Sequence variants of a minibinder against a PaREP1 family protein

The target is a PaREP1 family protein from the TACK group.

Target sequence: MGESSKILTASDVLIEEADDLLSKGDITQASEKYYKAAEESIKLLVKILDIKEIMEKVEKDGYWDLGTLDEAVQKISEKVKKSEVFEYWMSAVAILTANLSVDELENEAKEVRKLVRIADEIVNSGMA

Starting minibinder, 63 residues: QGLAYRKIELLRFEREHPEEAAASEEFQRAKEELGELYAEAFRERKRAGKSPEARRRLREALR

The predicted pose of the binder on its target:
């Protein structure tokens, strides 16, 4: 029948959960979900873009830390030729850590969605 | 050492030791202060958003 099914990522689910939490006034959990969505998009991008330096470091360490995520973002931005990936990641970090107002959180969440969309676009085009 | 790194360390400690964190006024004050400092740095970055120099300085502060 049709092949039009779009692949949804873990980040897509987390964004929906964060939006629901925010609508219910749970700012703390919403913030954590938005950050997690960005984190999962970074991890996915490292895999689908085959960024070996980062995958080898994580395999050796057994975990991701913020330094590894920052480095991954640098490599991702170079690979996709979009320096704004850095800005989107910084928005996610600010959501988690910077005591943003609700209005600021909503604005920065829009930037996090752009990061998620980059990952979604690559996943869906690469499957073709 | 970036402000975000220090704040995330505190959030991890809080998740792992919630009763100890809740009982420590010093811990809660440090957590609040780091969030306020990072918020100010982040807002300054947004105001300076087109300046390469400002972006570079902020990236160093947030590392």
């Amino acid at each position: 029948m049709g092949e039009s099914s779009k692949i949804l990522t873990a980040s897509d689910v987390l964004i929906e959960e964060a939006d629901d939490l925010l609508s219910k006034g749970d700012i703390t959990q919403a913030s954590e979900k938005y950050y997690k969505a960005a984190e999962e998009s970074i991890k996915l991008l490292v895999k689908i873009l085959d960024i070996k330096e980062i995958m080898e470091k994580v395999e050796k360490d057994g975990y991701w830390d913020l330094g590894t995520l920052d480095e991954a973002v640098q490599k991702i931005s170079e690979k996709v030729k979009k320096s704004e990936v850095f800005e989107y990641w910084m928005s996610a970090v600010a959501i988690l850590t910077a005591n943003l107002s609700v209005d600021e959180l909503e604005n920065e969440a829009k930037e996090v969605r752009k990061l998620v969309r980059i990952a979604d676009e690559i996943v869906n085009s690469g499957m073709a | 050492q970036g402000l975000a790194y220090r704040k995330i360390e505190l959030l991890r400690f809080e998740r792992e030791h919630p009763e100890e964190a809740a009982a420590s006024e010093e811990f809660q004050r440090a957590k609040e202060e780091l969030g306020e400092l990072y918020a100010e740095a982040f807002r300054e970055r947004k105001r300076a958003g087109k300046s390469p120099e400002a972006r570079r300085r902020l990236r160093e502060a947030l590392r």

Every structure here is computed, and the effect of each mutation is inferred from the predicted interface rather than measured.

In step 1, the predicted outcome of A39W with F42S is a loss of binding to the target. Both sit on the binder's third helix, where A39 rests against target A98 and F42 covers target S91, A94 and E108. The variant cannot be placed reliably, so its contacts are unknown. Tryptophan may crowd a tight spot while serine gives up a broad nonpolar surface. The starting design remains the incumbent, the best design so far.

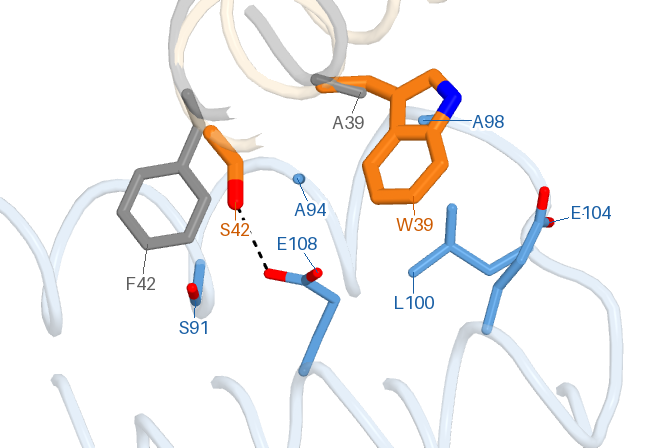
A39W and F42S near target S91, A94, A98 and E108, with old side chains gray, new ones orange and target residues blue. Here and below, any dashes link polar atoms that lie close in one sampled model; the text follows the consensus of the predictions, so the two can differ.

In step 2, the I8F and E36R variant is predicted to perform worse than the incumbent. On the binder's first helix, I8 nestles among target L66, L96 and T97, while E36 on the third only grazes target N99. Again no dependable pose emerges. A rigid ring may fit poorly where the branched isoleucine sits, although the charge reversal could also contribute.

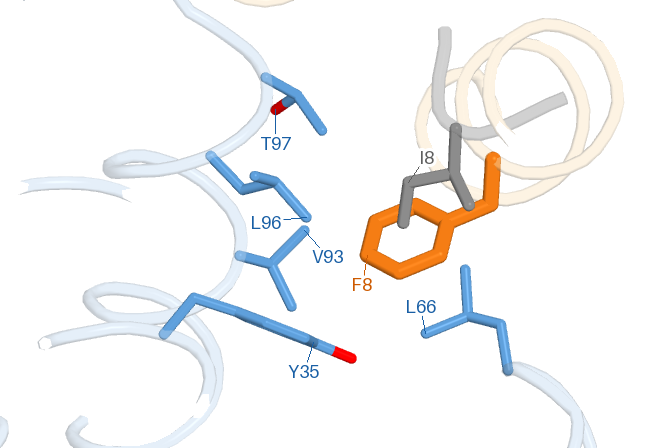
I8F beside target L66, V93, L96 and T97.

For step 3, with Y38I, F42I and R63F, the computed result is much tighter binding. The third-helix isoleucines cover less than the rings they replace: I38 keeps target T97 and A98 but loses A94, and I42 keeps only target A94. At the binder's C-terminus, where R63 has no stable partner, F63 lies against target L66, D70, W89 and V93. Binder R59 also gains a salt bridge to target D70. Covering that largely hydrophobic patch is the likeliest source of the gain, though no mutation is tested alone. All three carry forward in the new incumbent.

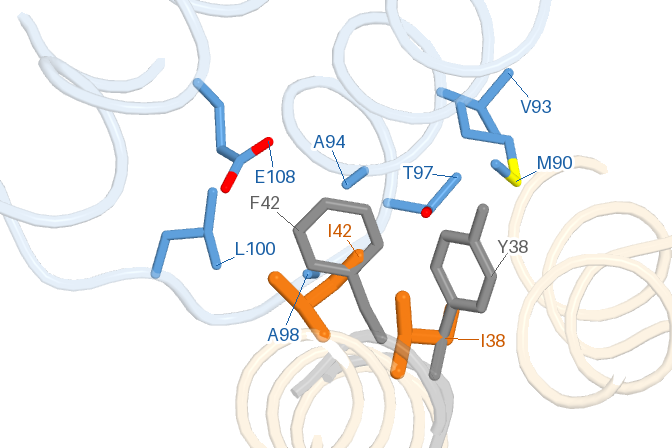
Y38I and F42I facing target A94, T97 and A98.

In step 4, the modelled outcome of Y5K with F63A is a loss of binding. Binder Y5, on the first helix, leans on target L66, which lysine hardly reaches. Alanine at position 63 keeps none of the phenylalanine's contacts, and binder R59 switches its salt bridge from target D70 to E87. This supports the value of a large nonpolar group at the terminus, with Y5K as a possible second cause. Neither mutation is kept.

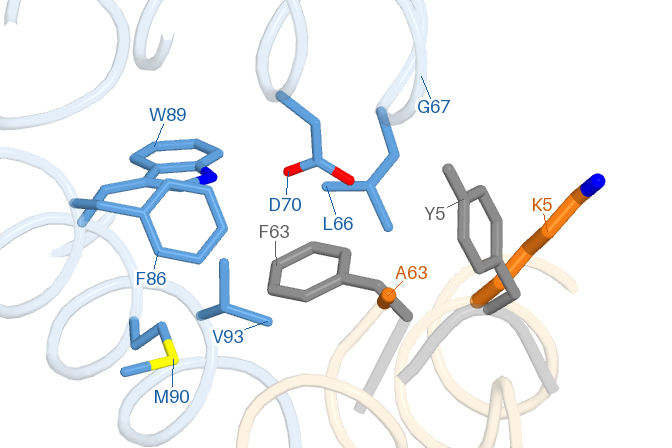
F63A and Y5K around target L66, D70, W89 and V93.

In step 5, the Y5L, E32H and R45Y variant is expected to perform far worse than the incumbent. Leucine loses the tyrosine's contact with target L66. On the third helix, H32 lacks the backbone hydrogen bond from E32 to target N99, and Y45 replaces a salt bridge to target E87 with a hydrogen bond and packing. The whole binder shifts, taking its K7 from target T97 to D70, M90 and V93, so the loss is hard to assign to any one site.

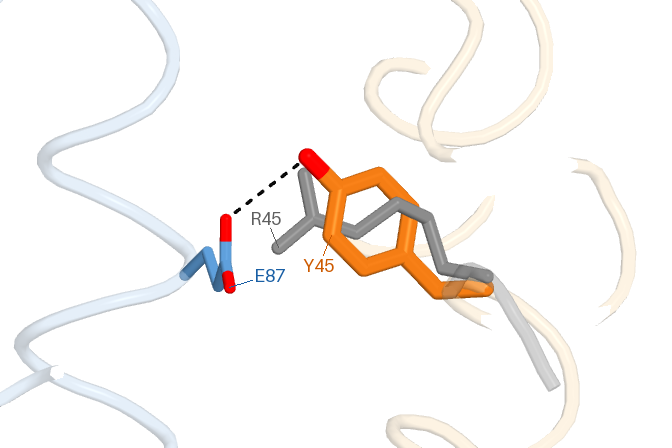
R45Y next to target E87.

Step 6 brings I38Q and L62P, and computed binding is much weaker. Glutamine preserves the isoleucine's contacts with target T97 and A98 and adds a hydrogen bond to T97. On the fourth helix, proline loses the leucine's contact with target M90, while binder L58 and R59 let go of target M90 and D70, respectively. Proline lacks the amide hydrogen that helices rely on, so it plausibly distorts this segment.

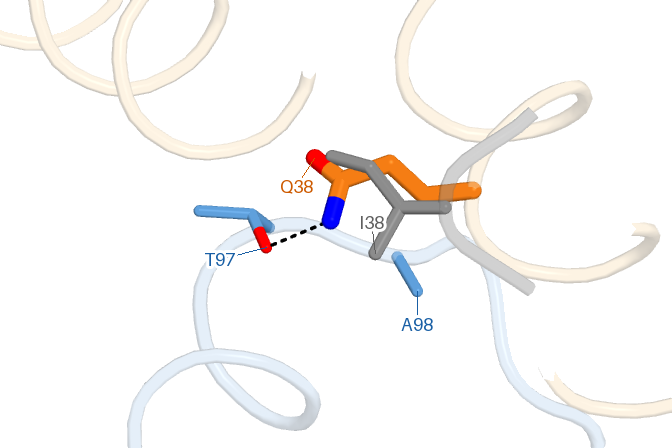
I38Q with target T97 and A98.

In step 7, the predicted outcome of E36L with R59K is no real change in binding. Binder position 36 only brushes target N99 with either side chain. On the fourth helix, lysine still lies against target F86 but lacks the arginine's salt bridge to target D70, which suggests that this bridge is dispensable. The incumbent stays.

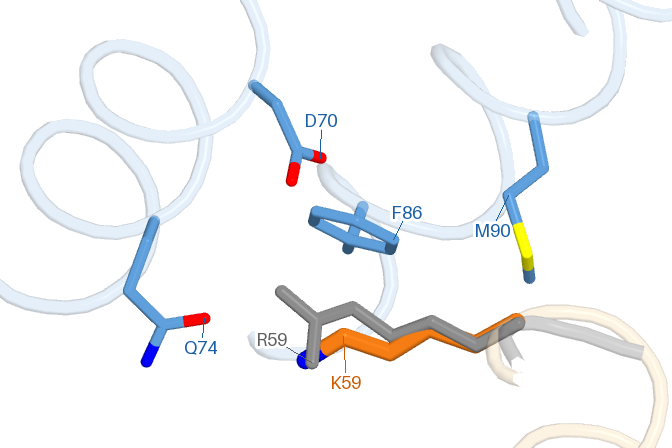
R59K among target D70, Q74, F86 and M90.

In step 8, the G35S and A39Q variant is predicted to fare far worse than the incumbent. Binder G35, on the third helix, makes a backbone-to-backbone hydrogen bond with target N99. With serine that bond disappears, as does the one from the backbone of binder E32. Glutamine bonds to the backbone of target A98 and N99, which alanine only skims, but this does not compensate. The helix may need glycine to approach the target loop so closely.

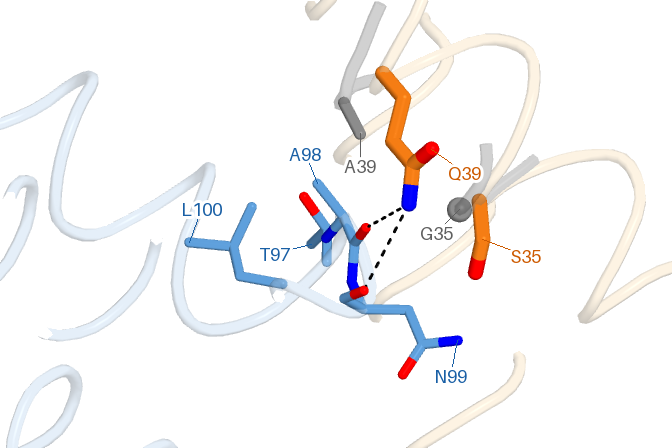
A39Q and G35S along target T97, A98, N99 and L100.

Step 9 combines E32Q, E36L and R43V on the third helix, and the computed result is weaker binding. Position 32 retains its backbone bond to target N99, and position 36 stays peripheral. Valine, short and uncharged, cannot reproduce the salt bridge from R43 to target E104, and binder G35 loses its bond to target N99. Since E36L appears tolerated in step 7, suspicion falls mainly on the other two mutations. All three are dropped.

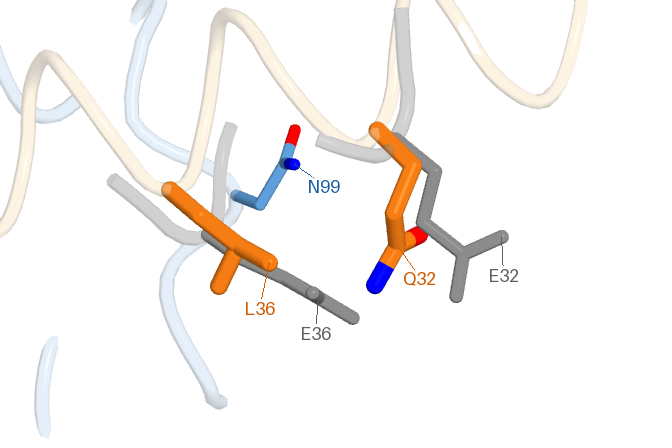
E32Q and E36L near target N99.

In step 10, the modelled outcome of K7Y with G35Y is a large loss of binding. In the incumbent, K7 on the first helix lies along target T97 and hydrogen bonds to its backbone, while G35 meets the backbone of target N99. The variant has no trustworthy pose to inspect. A lack of room at position 35 would fit both this result and step 8, but replacing the lysine may matter too.

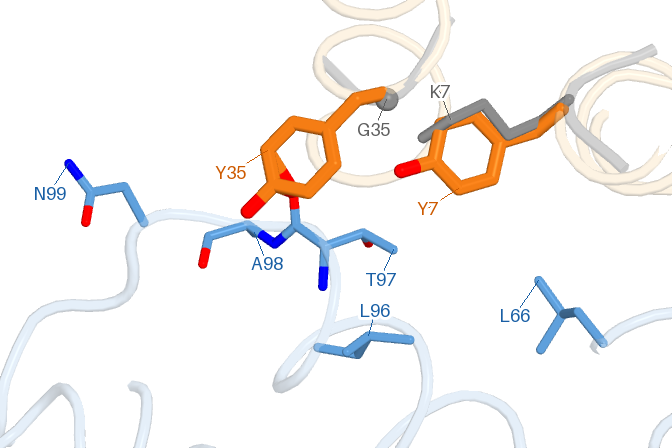
G35Y and K7Y by target L96, T97, A98 and N99.

In step 11, the K46D and L58R variant is expected to perform far worse than the incumbent. On the third helix, K46 forms a salt bridge with target E108, and aspartate puts a negative charge beside that glutamate instead. On the fourth, L58 touches target M90, whereas arginine finds no lasting partner. Charge repulsion and lost hydrophobic packing are both reasonable explanations.

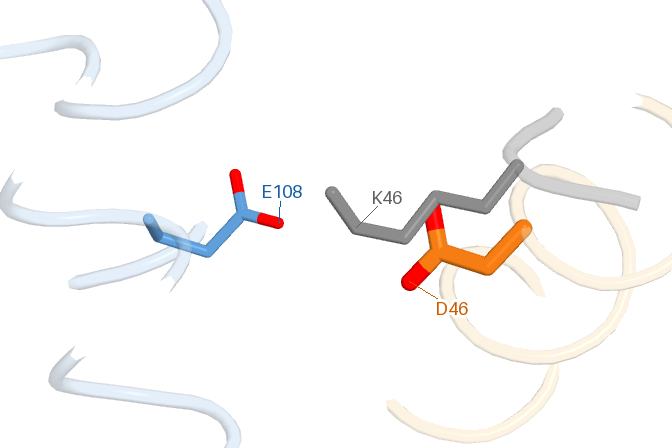
K46D opposite target E108.

For step 12, with I42F and R45Y, computed binding is tighter. Where I42 reaches only target A94, the restored phenylalanine spreads across target M90, V93 and A94. Tyrosine gives up the arginine's salt bridge and merely skirts target F86 and E87, and binder R43 loses its bridge to target E104. Broader nonpolar packing may outweigh those losses, which hints that the gain in step 3 comes despite F42I. Both mutations enter the new incumbent.

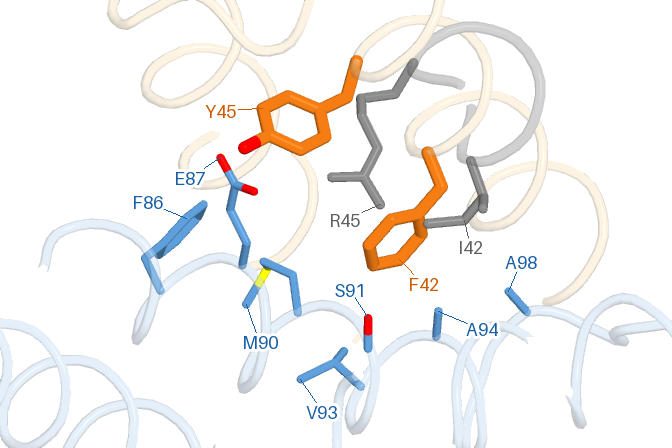
I42F and R45Y with target F86, E87, M90, V93 and A94.

In step 13, the predicted outcome of I38R, K50I and F63S is a large loss of binding. Arginine keeps the contacts with target T97 and A98 and adds a hydrogen bond to T97. However, I50 in the binder's loop loses the lysine's salt bridge to target E87, S63 abandons target L66, D70, W89 and M90, and the pose shifts. As in step 4, removing the terminal ring accompanies a decline, although it is not the only candidate cause.

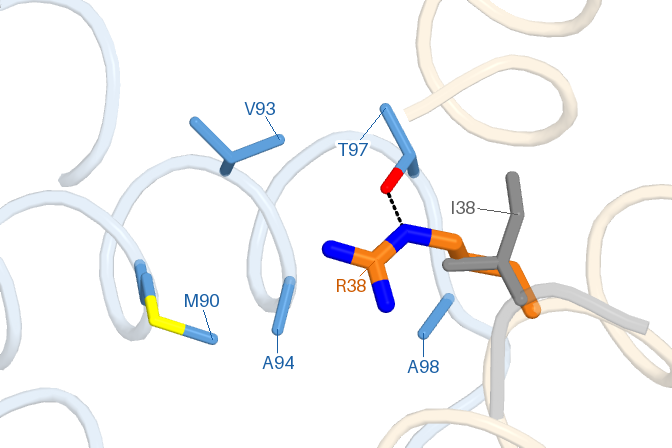
I38R near target A94, T97 and A98.

In step 14, the I38W and L58K variant is modelled as performing far worse than the incumbent. Tryptophan extends the isoleucine's contacts to target A94 and hydrogen bonds to target T97, but lysine loses the leucine's hold on target M90. Together with step 11, this suggests that a charged residue at binder position 58 suits the methionine poorly. The bulky tryptophan may also disturb its neighbors, as binder F42 parts from target V93.

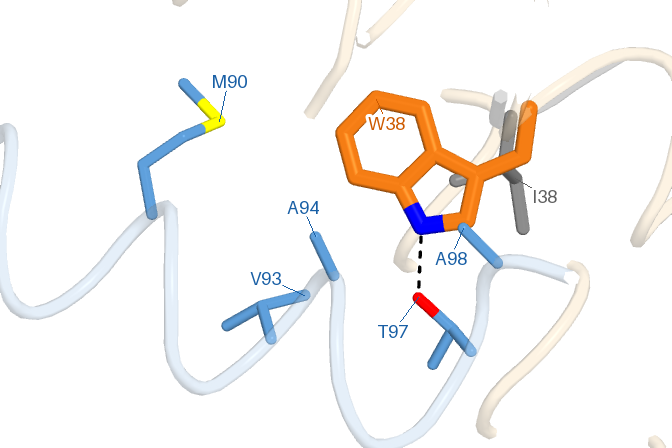
I38W beside target V93, A94, T97 and A98.

Step 15 places Y5Q and R12E on the first helix, and the computed result is tighter binding. Tyrosine contacts target L66 and bonds to the backbone of target G67, while glutamine only brushes L66. Position 12 has no persistent contact before or after, so the local contacts do not explain the gain. Elsewhere, binder G35 regains its bond to target N99, and F42 trades target V93 for S91 and E108, perhaps reflecting a subtle reseating. This variant becomes the incumbent.

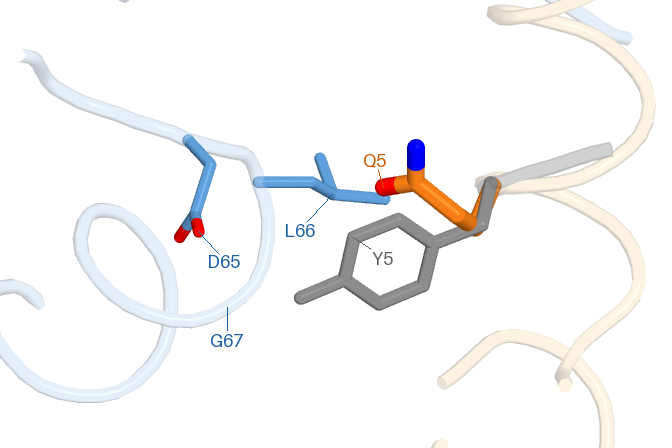
Y5Q next to target D65, L66 and G67.

In step 16, the predicted outcome of I8N with I38L is a large loss of binding. Leucine touches target T97 and A98 just as isoleucine does. Asparagine, in contrast, loses all of the packing of I8 against target L66, L96 and T97. A small polar side chain facing this mostly nonpolar surface is the more probable cause.

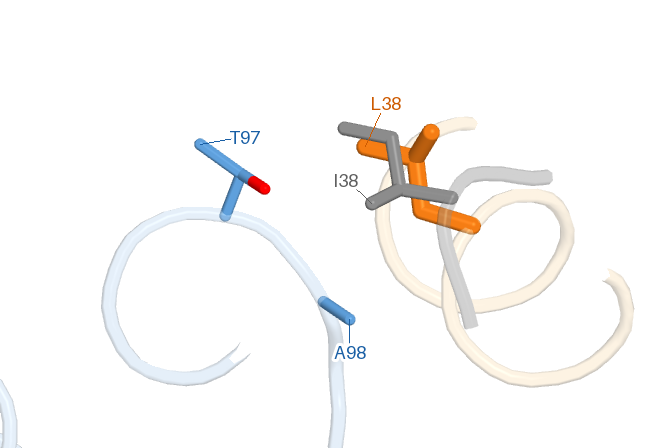
I38L facing target T97 and A98.

The best design overall is the incumbent from step 15, predicted to bind far better than the start. It carries Y5Q, R12E, Y38I, R45Y and R63F, with position 42 back at its original phenylalanine.

Final sequence: QGLAQRKIELLEFEREHPEEAAASEEFQRAKEELGELIAEAFREYKRAGKSPEARRRLREALF

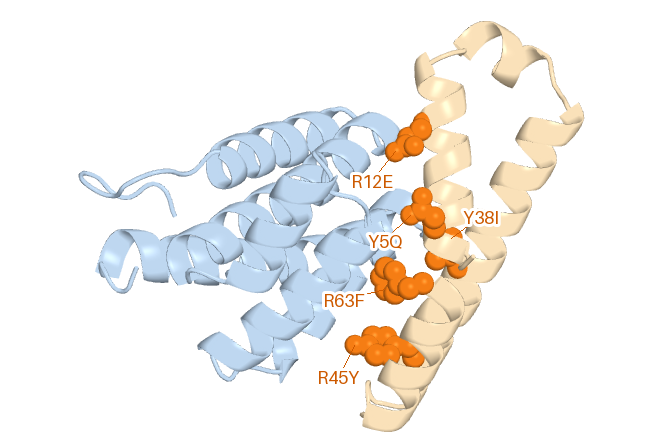
The final complex, with the target pale blue, the binder pale orange and side chains that differ from the start as orange spheres.

Against this target, the predictions favor hydrophobic coverage from several parts of the binder. The first helix supplies aliphatic I8 and L11 around target L96. The third supplies I38 against target T97 and A98, and aromatic F42 over target M90, S91 and A94. Near the C-terminus, nonpolar L58 meets target M90, and the F63 ring covers target L66, D70 and M90. Because the mutations come in groups, each of these preferences is an inference.

Around that core, the favored designs keep glycine at binder position 35 beside target N99, K7 bonded to the backbone of target T97, and positive R43 and K46 facing target E104 and E108. Binder positions 5, 36, 45 and 59 appear more open to change. The predictions argue against added bulk at 35 and 39, a ring or polar group at 8, small residues at 42 or 63, positive charge at 58, negative charge at 46 and proline in the fourth helix. An extra hydrogen bond from position 38 does not rescue variants that give up hydrophobic contact elsewhere.